# Designing a minibinder for a Pyrobaculum heme-binding protein

The target is a heme-binding protein from Pyrobaculum.

Target sequence: MKILDAIRLGVEKAEAMGIRVAIAVVDLRGEVVAVYKMEGAYPFTPQVAYMKARAAAIFRRPTAELAERASQNLPLYLGLTIHADLIFGKGGLPTTEGGVGVSGGTGDQDEEVAREVAKALS

Starting binder sequence: SENERVLEELEKLFDQAKFDEARQGTVEYLNTLPSLQQVRDFVRLAAVTSDSSDFYFIIKKGASQFLDELRRKGLINN

Predicted complex (target, then binder):
Amino acid sequence: MKILDAIRLGVEKAEAMGIRVAIAVVDLRGEVVAVYKMEGAYPFTPQVAYMKARAAAIFRRPTAELAERASQNLPLYLGLTIHADLIFGKGGLPTTEGGVGVSGGTGDQDEEVAREVAKALS
Amino acid sequence: SENERVLEELEKLFDQAKFDEARQGTVEYLNTLPSLQQVRDFVRLAAVTSDSSDFYFIIKKGASQFLDELRRKGLINN
Repeated sequence: MKILDAIRLGVEKAEAMGIRVAIAVVDLRGEVVAVYKMEGAYPFTPQVAYMKARAAAIFRRPTAELAERASQNLPLYLGLTIHADLIFGKGGLPTTEGGVGVSGGTGDQDEEVAREVAKALS
Repeated sequence: SENERVLEELEKLFDQAKFDEARQGTVEYLNTLPSLQQVRDFVRLAAVTSDSSDFYFIIKKGASQFLDELRRKGLINN
């Protein structure tokens, strides 16, 4: 119930912003708890949302922060993004019990929706 | 740079919802690069510069397809 309510609030935020997204919630090990795809979002957005949620949960950092660190000099970043189920684009946030990931809009839009979901889960 | 120009062209395809074309265009461009280091540099640039994680996912898929093809041909080890 709490997780489904948080996802619903995220969907409402995305609707208010005029975007179509997928929202993923994962546990502390990065394993899926729930994934929801709005009608009209790209077919692959659930995978992208999941990969952001997983990155945030595993690294305990917003994916926006991880992207910034990776831009400096992190060859590991490339290996993780190609061979692991991780994406470091904006829209992933850690939560107390795992992580949230959103994709379908711009990075800023995805992060705004992710903040709504994460707030509802805290 | 050449990488930046190509990424802009691929993103135009993505913006037109031509996802298969953007993925295949990535494979085609990577095949023109003389080394795996330059392939890694291109993918890193896409990861760092893209405002769209969905666009980056398409580039990532193209890169994975390219590397898989090289492995099948015995040109790299896994």

All structures and binding outcomes here are computed predictions, not laboratory measurements.

## 1. Leucine in place of Asp54

Problem: In which direction does leucine in place of the binder's Asp54 push predicted binding?

Solution: Downward, so the starting design stays. Aspartate rests against the target's Tyr42 and Phe44 and hydrogen-bonds to its Ser103 and Gly104 backbone. Leucine's side chain cannot form such bonds, which may be why the mutant has no reliable placement on the target.

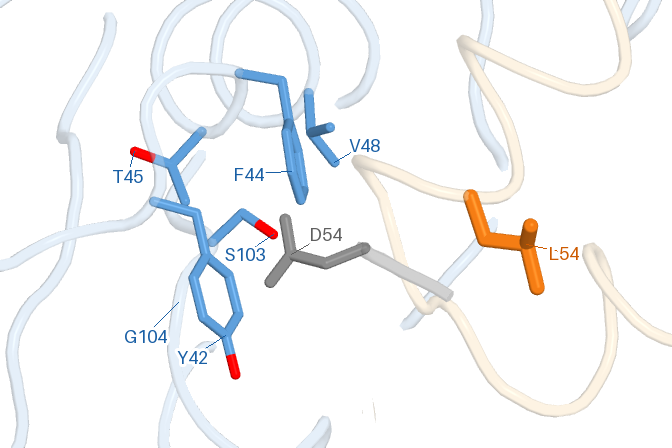
Leucine (orange) in place of Asp54 (gray), overlaid on the earlier design's pose, with target residues including Tyr42, Phe44, Ser103 and Gly104 in blue. The close-ups each come from a single predicted structure, whose polar contacts are dashed; the text follows the consensus of the predictions, so the two can differ.

## 2. Glycine in place of Asp51

Problem: With glycine in place of its Asp51, is the binder predicted to bind more or less avidly?

Solution: Less avidly, it seems, and aspartate stays. This loop residue shares a backbone-to-backbone hydrogen bond with the target's Gly107. Glycine could do the same, but its flexibility may loosen the loop, and the mutant's pose is uncertain.

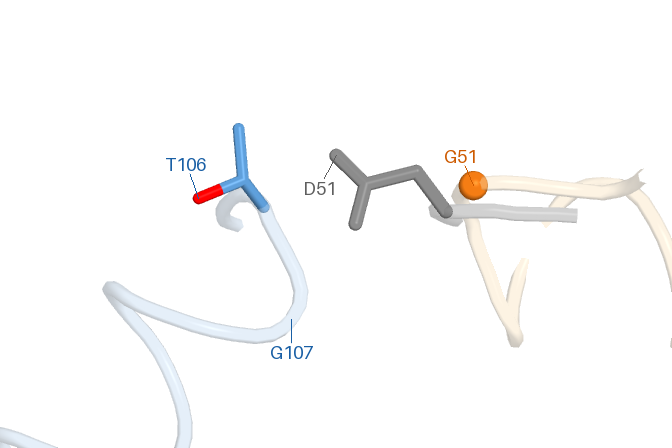
Glycine in place of Asp51, beside the target's Thr106 and Gly107.

## 3. Tyrosine in place of Arg40

Problem: Does tyrosine in place of the binder's Arg40 compromise predicted binding?

Solution: No, it is a large improvement, making this the best design so far. Arginine, on the third helix, lies against the target's Leu78. Tyrosine instead meets the target's Ile82 and hydrogen-bonds to its His83, so an uncharged ring may better suit this largely hydrophobic patch. Other gains include a hydrogen bond from the binder's Asp54 to the target's Thr45.

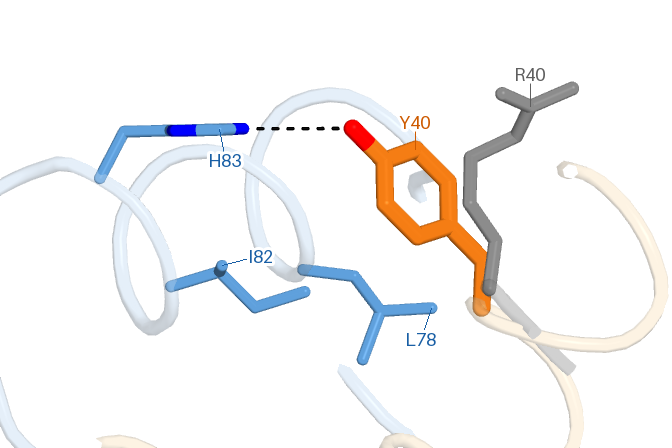
Tyrosine in place of Arg40, with the target's Leu78, Ile82 and His83.

## 4. Glutamine in place of Tyr56

Problem: Which word fits predicted binding with glutamine in place of the binder's Tyr56: stronger or weaker?

Solution: Weaker, by far, so tyrosine stays. From the fourth helix, it both presses against and hydrogen-bonds to the target's Thr81. Glutamine can form hydrogen bonds too, yet the mutant finds no dependable pose, suggesting that the ring's shape or reach matters.

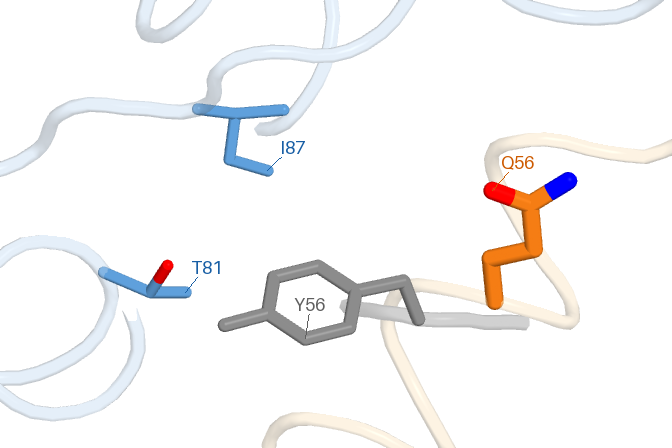
Glutamine in place of Tyr56, near the target's Thr81 and Ile87.

## 5. Leucine in place of Tyr40

Problem: Which way does leucine in place of the binder's Tyr40 move computed affinity?

Solution: Downward, and tyrosine is kept. Leucine only grazes the target's Leu78 and Ile82 and gives up the hydrogen bond to its His83. A new contact between the binder's Leu67 and the target's Ile82 apparently cannot compensate.

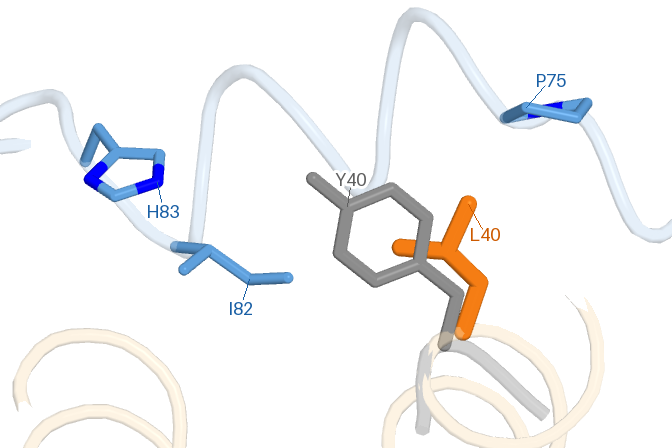
Leucine in place of Tyr40, with the target's Pro75, Ile82 and His83.

## 6. Aspartate in place of Ala63

Problem: With aspartate in place of its Ala63, should we expect the binder to hold on more or less avidly?

Solution: Far less avidly, the prediction says, so the swap is dropped. Alanine just brushes the target's Ile82, and the mutant cannot be placed reliably. A negative charge beside that hydrophobic side chain is probably costly.

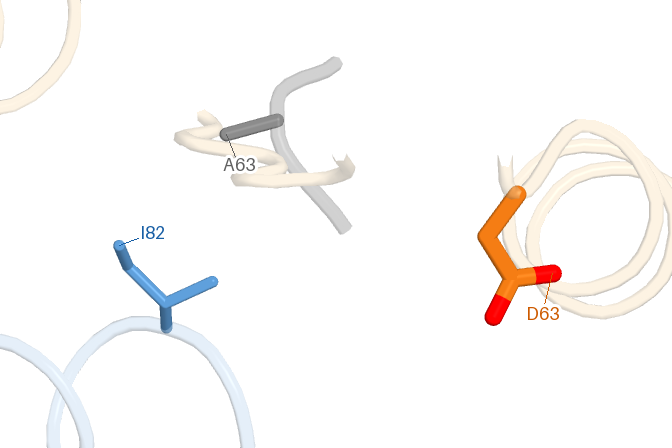
Aspartate in place of Ala63, overlaid on the earlier design's pose beside the target's Ile82.

## 7. Alanine in place of Asp54

Problem: Does alanine in place of the binder's Asp54 compromise modelled binding relative to the best design so far?

Solution: Yes, severely, and aspartate remains. It now hydrogen-bonds to the target's Thr45, Ser103 and Gly104 backbone. A methyl group offers these partners nothing, which likely explains why no trustworthy pose emerges.

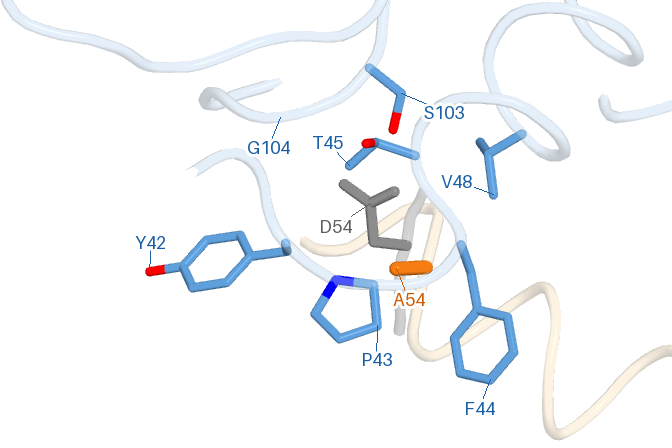
Alanine in place of Asp54, among the target's Tyr42, Phe44, Thr45, Ser103 and Gly104.

## 8. Methionine in place of Ser53

Problem: Is predicted binding stronger or weaker with methionine in place of the binder's Ser53?

Solution: Much weaker, so serine stays. Methionine touches the target's Lys52, Ile87 and Gly89 but forfeits serine's hydrogen bond to that lysine. The binder's Asp51 and Tyr56 also lose contacts, as though the added bulk displaces its neighbours.

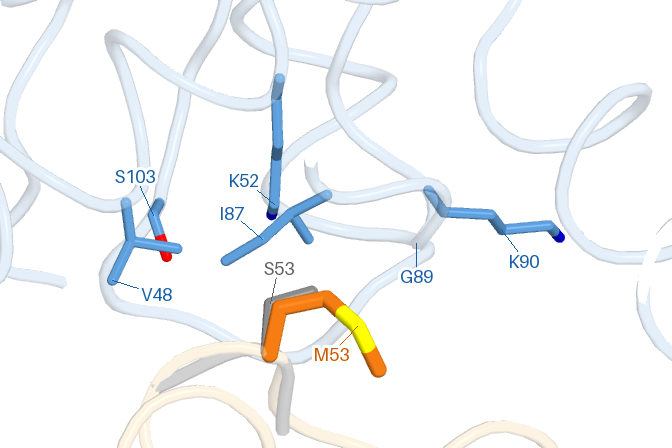
Methionine in place of Ser53, with the target's Lys52, Ile87 and Gly89.

## 9. Asparagine in place of Asp54

Problem: In which direction does asparagine in place of the binder's Asp54 push predicted binding?

Solution: Steeply downward, and the swap is discarded. Asparagine has nearly the same shape, yet the mutant's placement is unreliable. The target's Thr45, Ser103 and Gly104 backbone appear to prefer a charged carboxylate with two accepting oxygens, which leucine and alanine also lack.

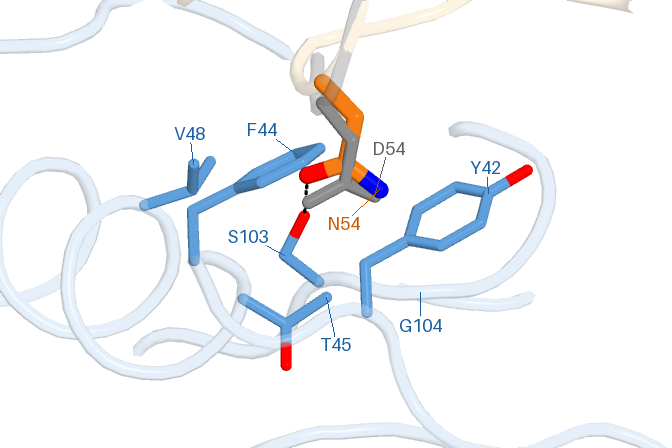
Asparagine in place of Asp54, near the target's Thr45, Ser103 and Gly104.

## 10. Lysine in place of Ser64

Problem: With lysine in place of its Ser64, does the modelled binder bind more or less avidly?

Solution: More avidly, it seems, and lysine is carried forward. Serine scarcely reaches the target's Ile82, whereas lysine lies against the target's His83. The longer reach may be what helps, despite a few lost contacts elsewhere.

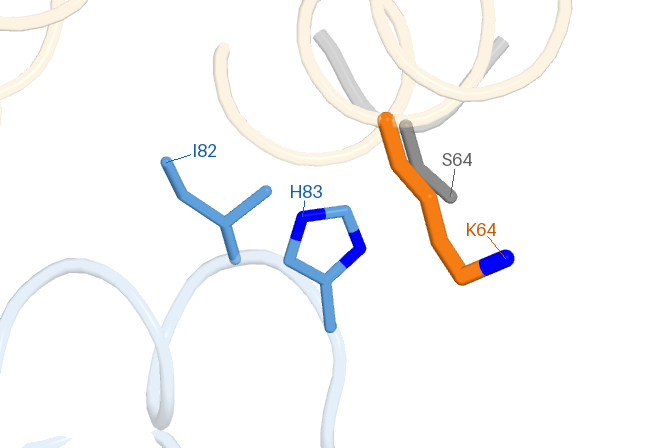
Lysine in place of Ser64, beside the target's Ile82 and His83.

## 11. Serine in place of Tyr56

Problem: Does serine in place of the binder's Tyr56 compromise predicted binding?

Solution: Yes, badly, so tyrosine stays. Here it hydrogen-bonds to the target's Thr81 and leans on its Ile87, while serine makes no lasting contact. The binder's Lys60 loses contacts too. As with glutamine, the missing ring is a likely cause.

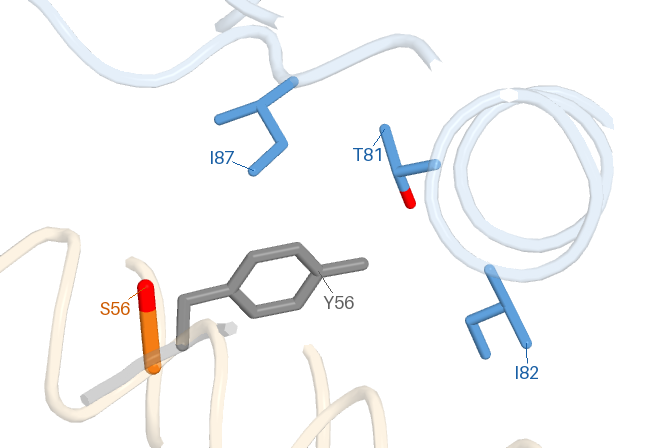
Serine in place of Tyr56, with the target's Thr81, Ile82 and Ile87.

## 12. Leucine in place of Ala47

Problem: Stronger or weaker: which describes computed binding with leucine in place of the binder's Ala47?

Solution: Stronger, giving a new best design so far. Alanine has no consistent contact, while leucine just reaches the target's Ala70. The benefit may be partly indirect, since the binder's Arg44 gains contact with the target's Leu78 and a hydrogen bond to its Ser71 backbone. The binder's Asp54 does lose its bond to the target's Gly104.

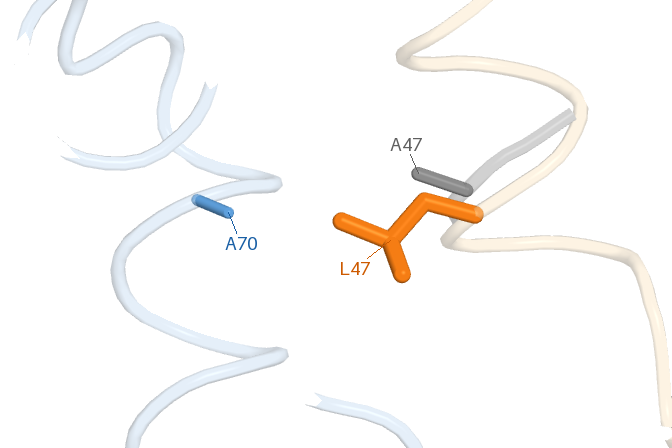
Leucine in place of Ala47, near the target's Ala70.

## 13. Leucine in place of Val43

Problem: Where does leucine in place of the binder's Val43 send predicted affinity?

Solution: Downward, so valine is retained. Both side chains meet the target's Ile82, but with leucine the binder's Tyr40, Arg44 and Lys64 all lose interactions. The larger residue may disturb the surrounding fit.

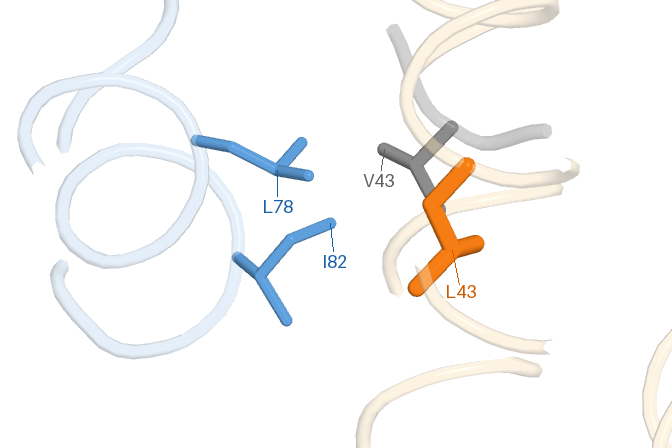
Leucine in place of Val43, with the target's Leu78 and Ile82.

## 14. Lysine in place of Arg71

Problem: With lysine in place of its Arg71, does the binder bind more or less avidly?

Solution: Apparently neither; predicted binding looks about the same, and arginine stays. It only skims the target's His83, and lysine makes no persistent contact, so exchanging these positive residues probably puts little at stake.

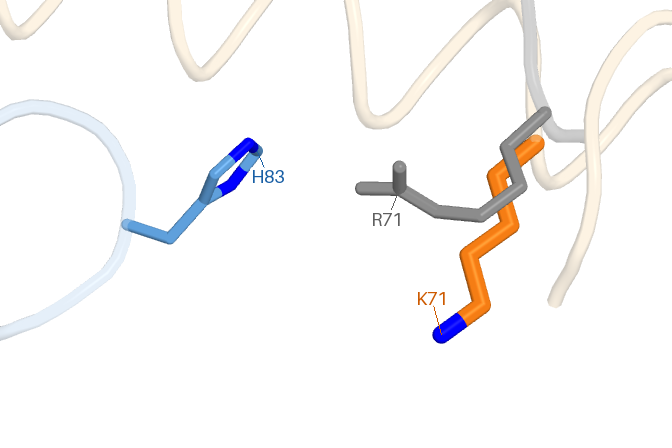
Lysine in place of Arg71, near the target's His83.

## 15. Valine in place of Ser53

Problem: Does valine in place of the binder's Ser53 compromise expected binding?

Solution: Yes, greatly, and serine is kept. Valine sits against the target's Lys52 and Gly89 without the hydrogen bond, and the binder's Phe14, Arg44 and Asp51 lose contacts. Together with the methionine mutant, this suggests a site suited to a small polar side chain.

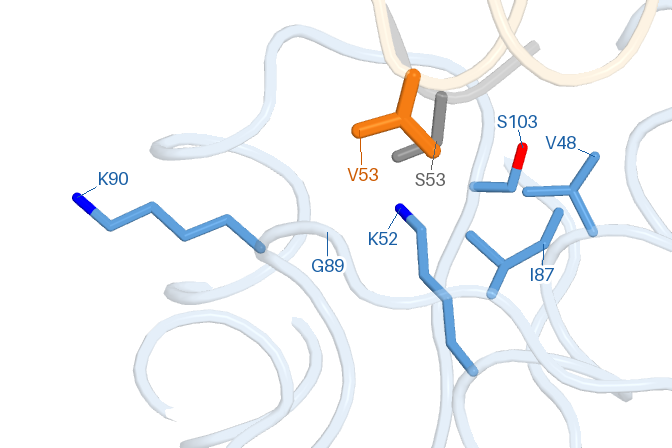
Valine in place of Ser53, with the target's Lys52, Ile87 and Gly89.

## 16. Alanine in place of Tyr40

Problem: Is modelled binding stronger or weaker with alanine in place of the binder's Tyr40?

Solution: Weaker, so tyrosine remains. Its contact with the target's Ile82 gives way to a faint touch on the target's Leu78, and the binder's Lys64 parts from the target's His83. Like leucine, alanine seems unable to cover the patch as the ring does.

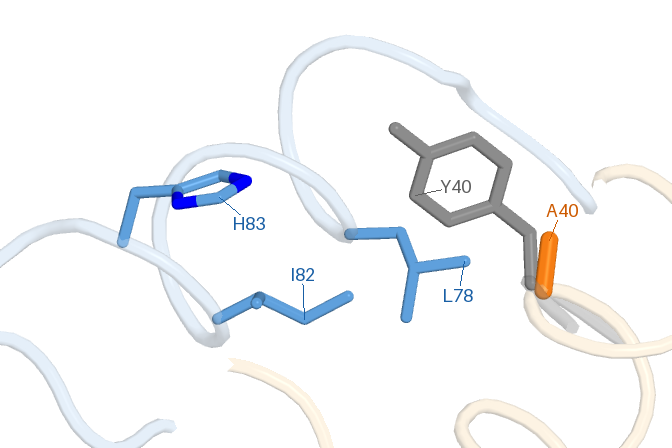
Alanine in place of Tyr40, with the target's Leu78, Ile82 and His83.

## 17. Valine in place of Lys60

Problem: In which direction does valine in place of the binder's Lys60 push predicted binding?

Solution: Upward, and the swap is kept. Lysine touches the target's Met51, Thr81 and Ile87 and hydrogen-bonds to the target backbone at Thr81, Ile82 and Ala84. Valine simply nestles against the target's Leu78 and Thr81, while the binder's Tyr40 and Val43 shift from the target's Ile82 to its Leu74. Compact hydrophobic packing, with no charge to bury, may outweigh the lost bonds.

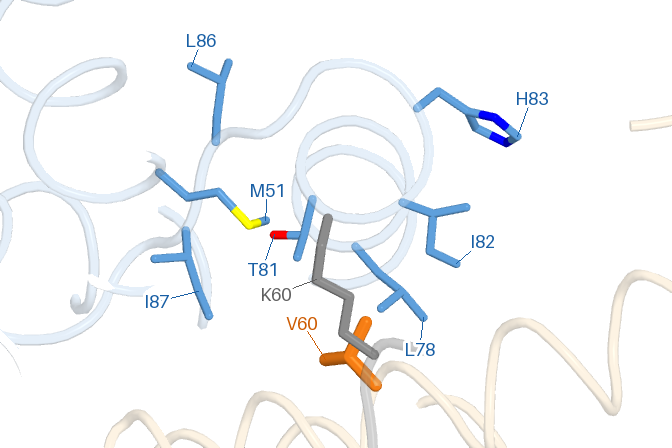
Valine in place of Lys60, among the target's Met51, Leu78, Thr81, Ile82 and Ile87.

## What this target wants from a binder

The best design overall carries Tyr40, Leu47, Val60 and Lys64, and is predicted to bind far better than the start, with a confidently modelled interface.

Final binder sequence: SENERVLEELEKLFDQAKFDEARQGTVEYLNTLPSLQQVYDFVRLALVTSDSSDFYFIIVKGAKQFLDELRRKGLINN

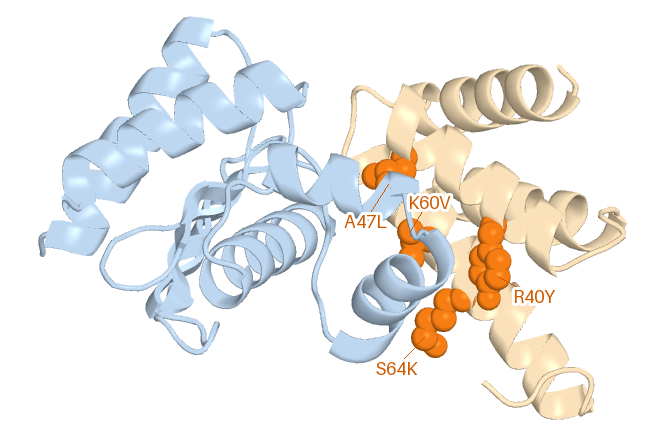
The whole final complex, with the target pale blue, the binder pale orange and side chains that differ from the start as orange spheres.

The predictions favor a precise polar anchor on the binder: Asp51 pairing with the target's Gly107 backbone, a small Ser53 bonding to its Lys52, and a charged Asp54 accepting bonds from its Thr45 and Ser103. Alongside, the binder's Phe14, Phe19, Phe57 and Ile58 gather around the target's Phe44, though no swap tests them.

They also favor binder tyrosines at 40 and 56, valines at 43 and 60, and leucine at 47, together covering the target's Ala70, Leu74, Pro75, Leu78, Thr81 and Ile87. At binder position 64 they prefer lysine to serine, its long side chain ending up against the target's Ile82.

The binder changes they disfavor are glycine at 51, larger hydrophobic residues at 53, loss of the carboxylate at 54, loss of either tyrosine ring, leucine at 43 and aspartate at 63.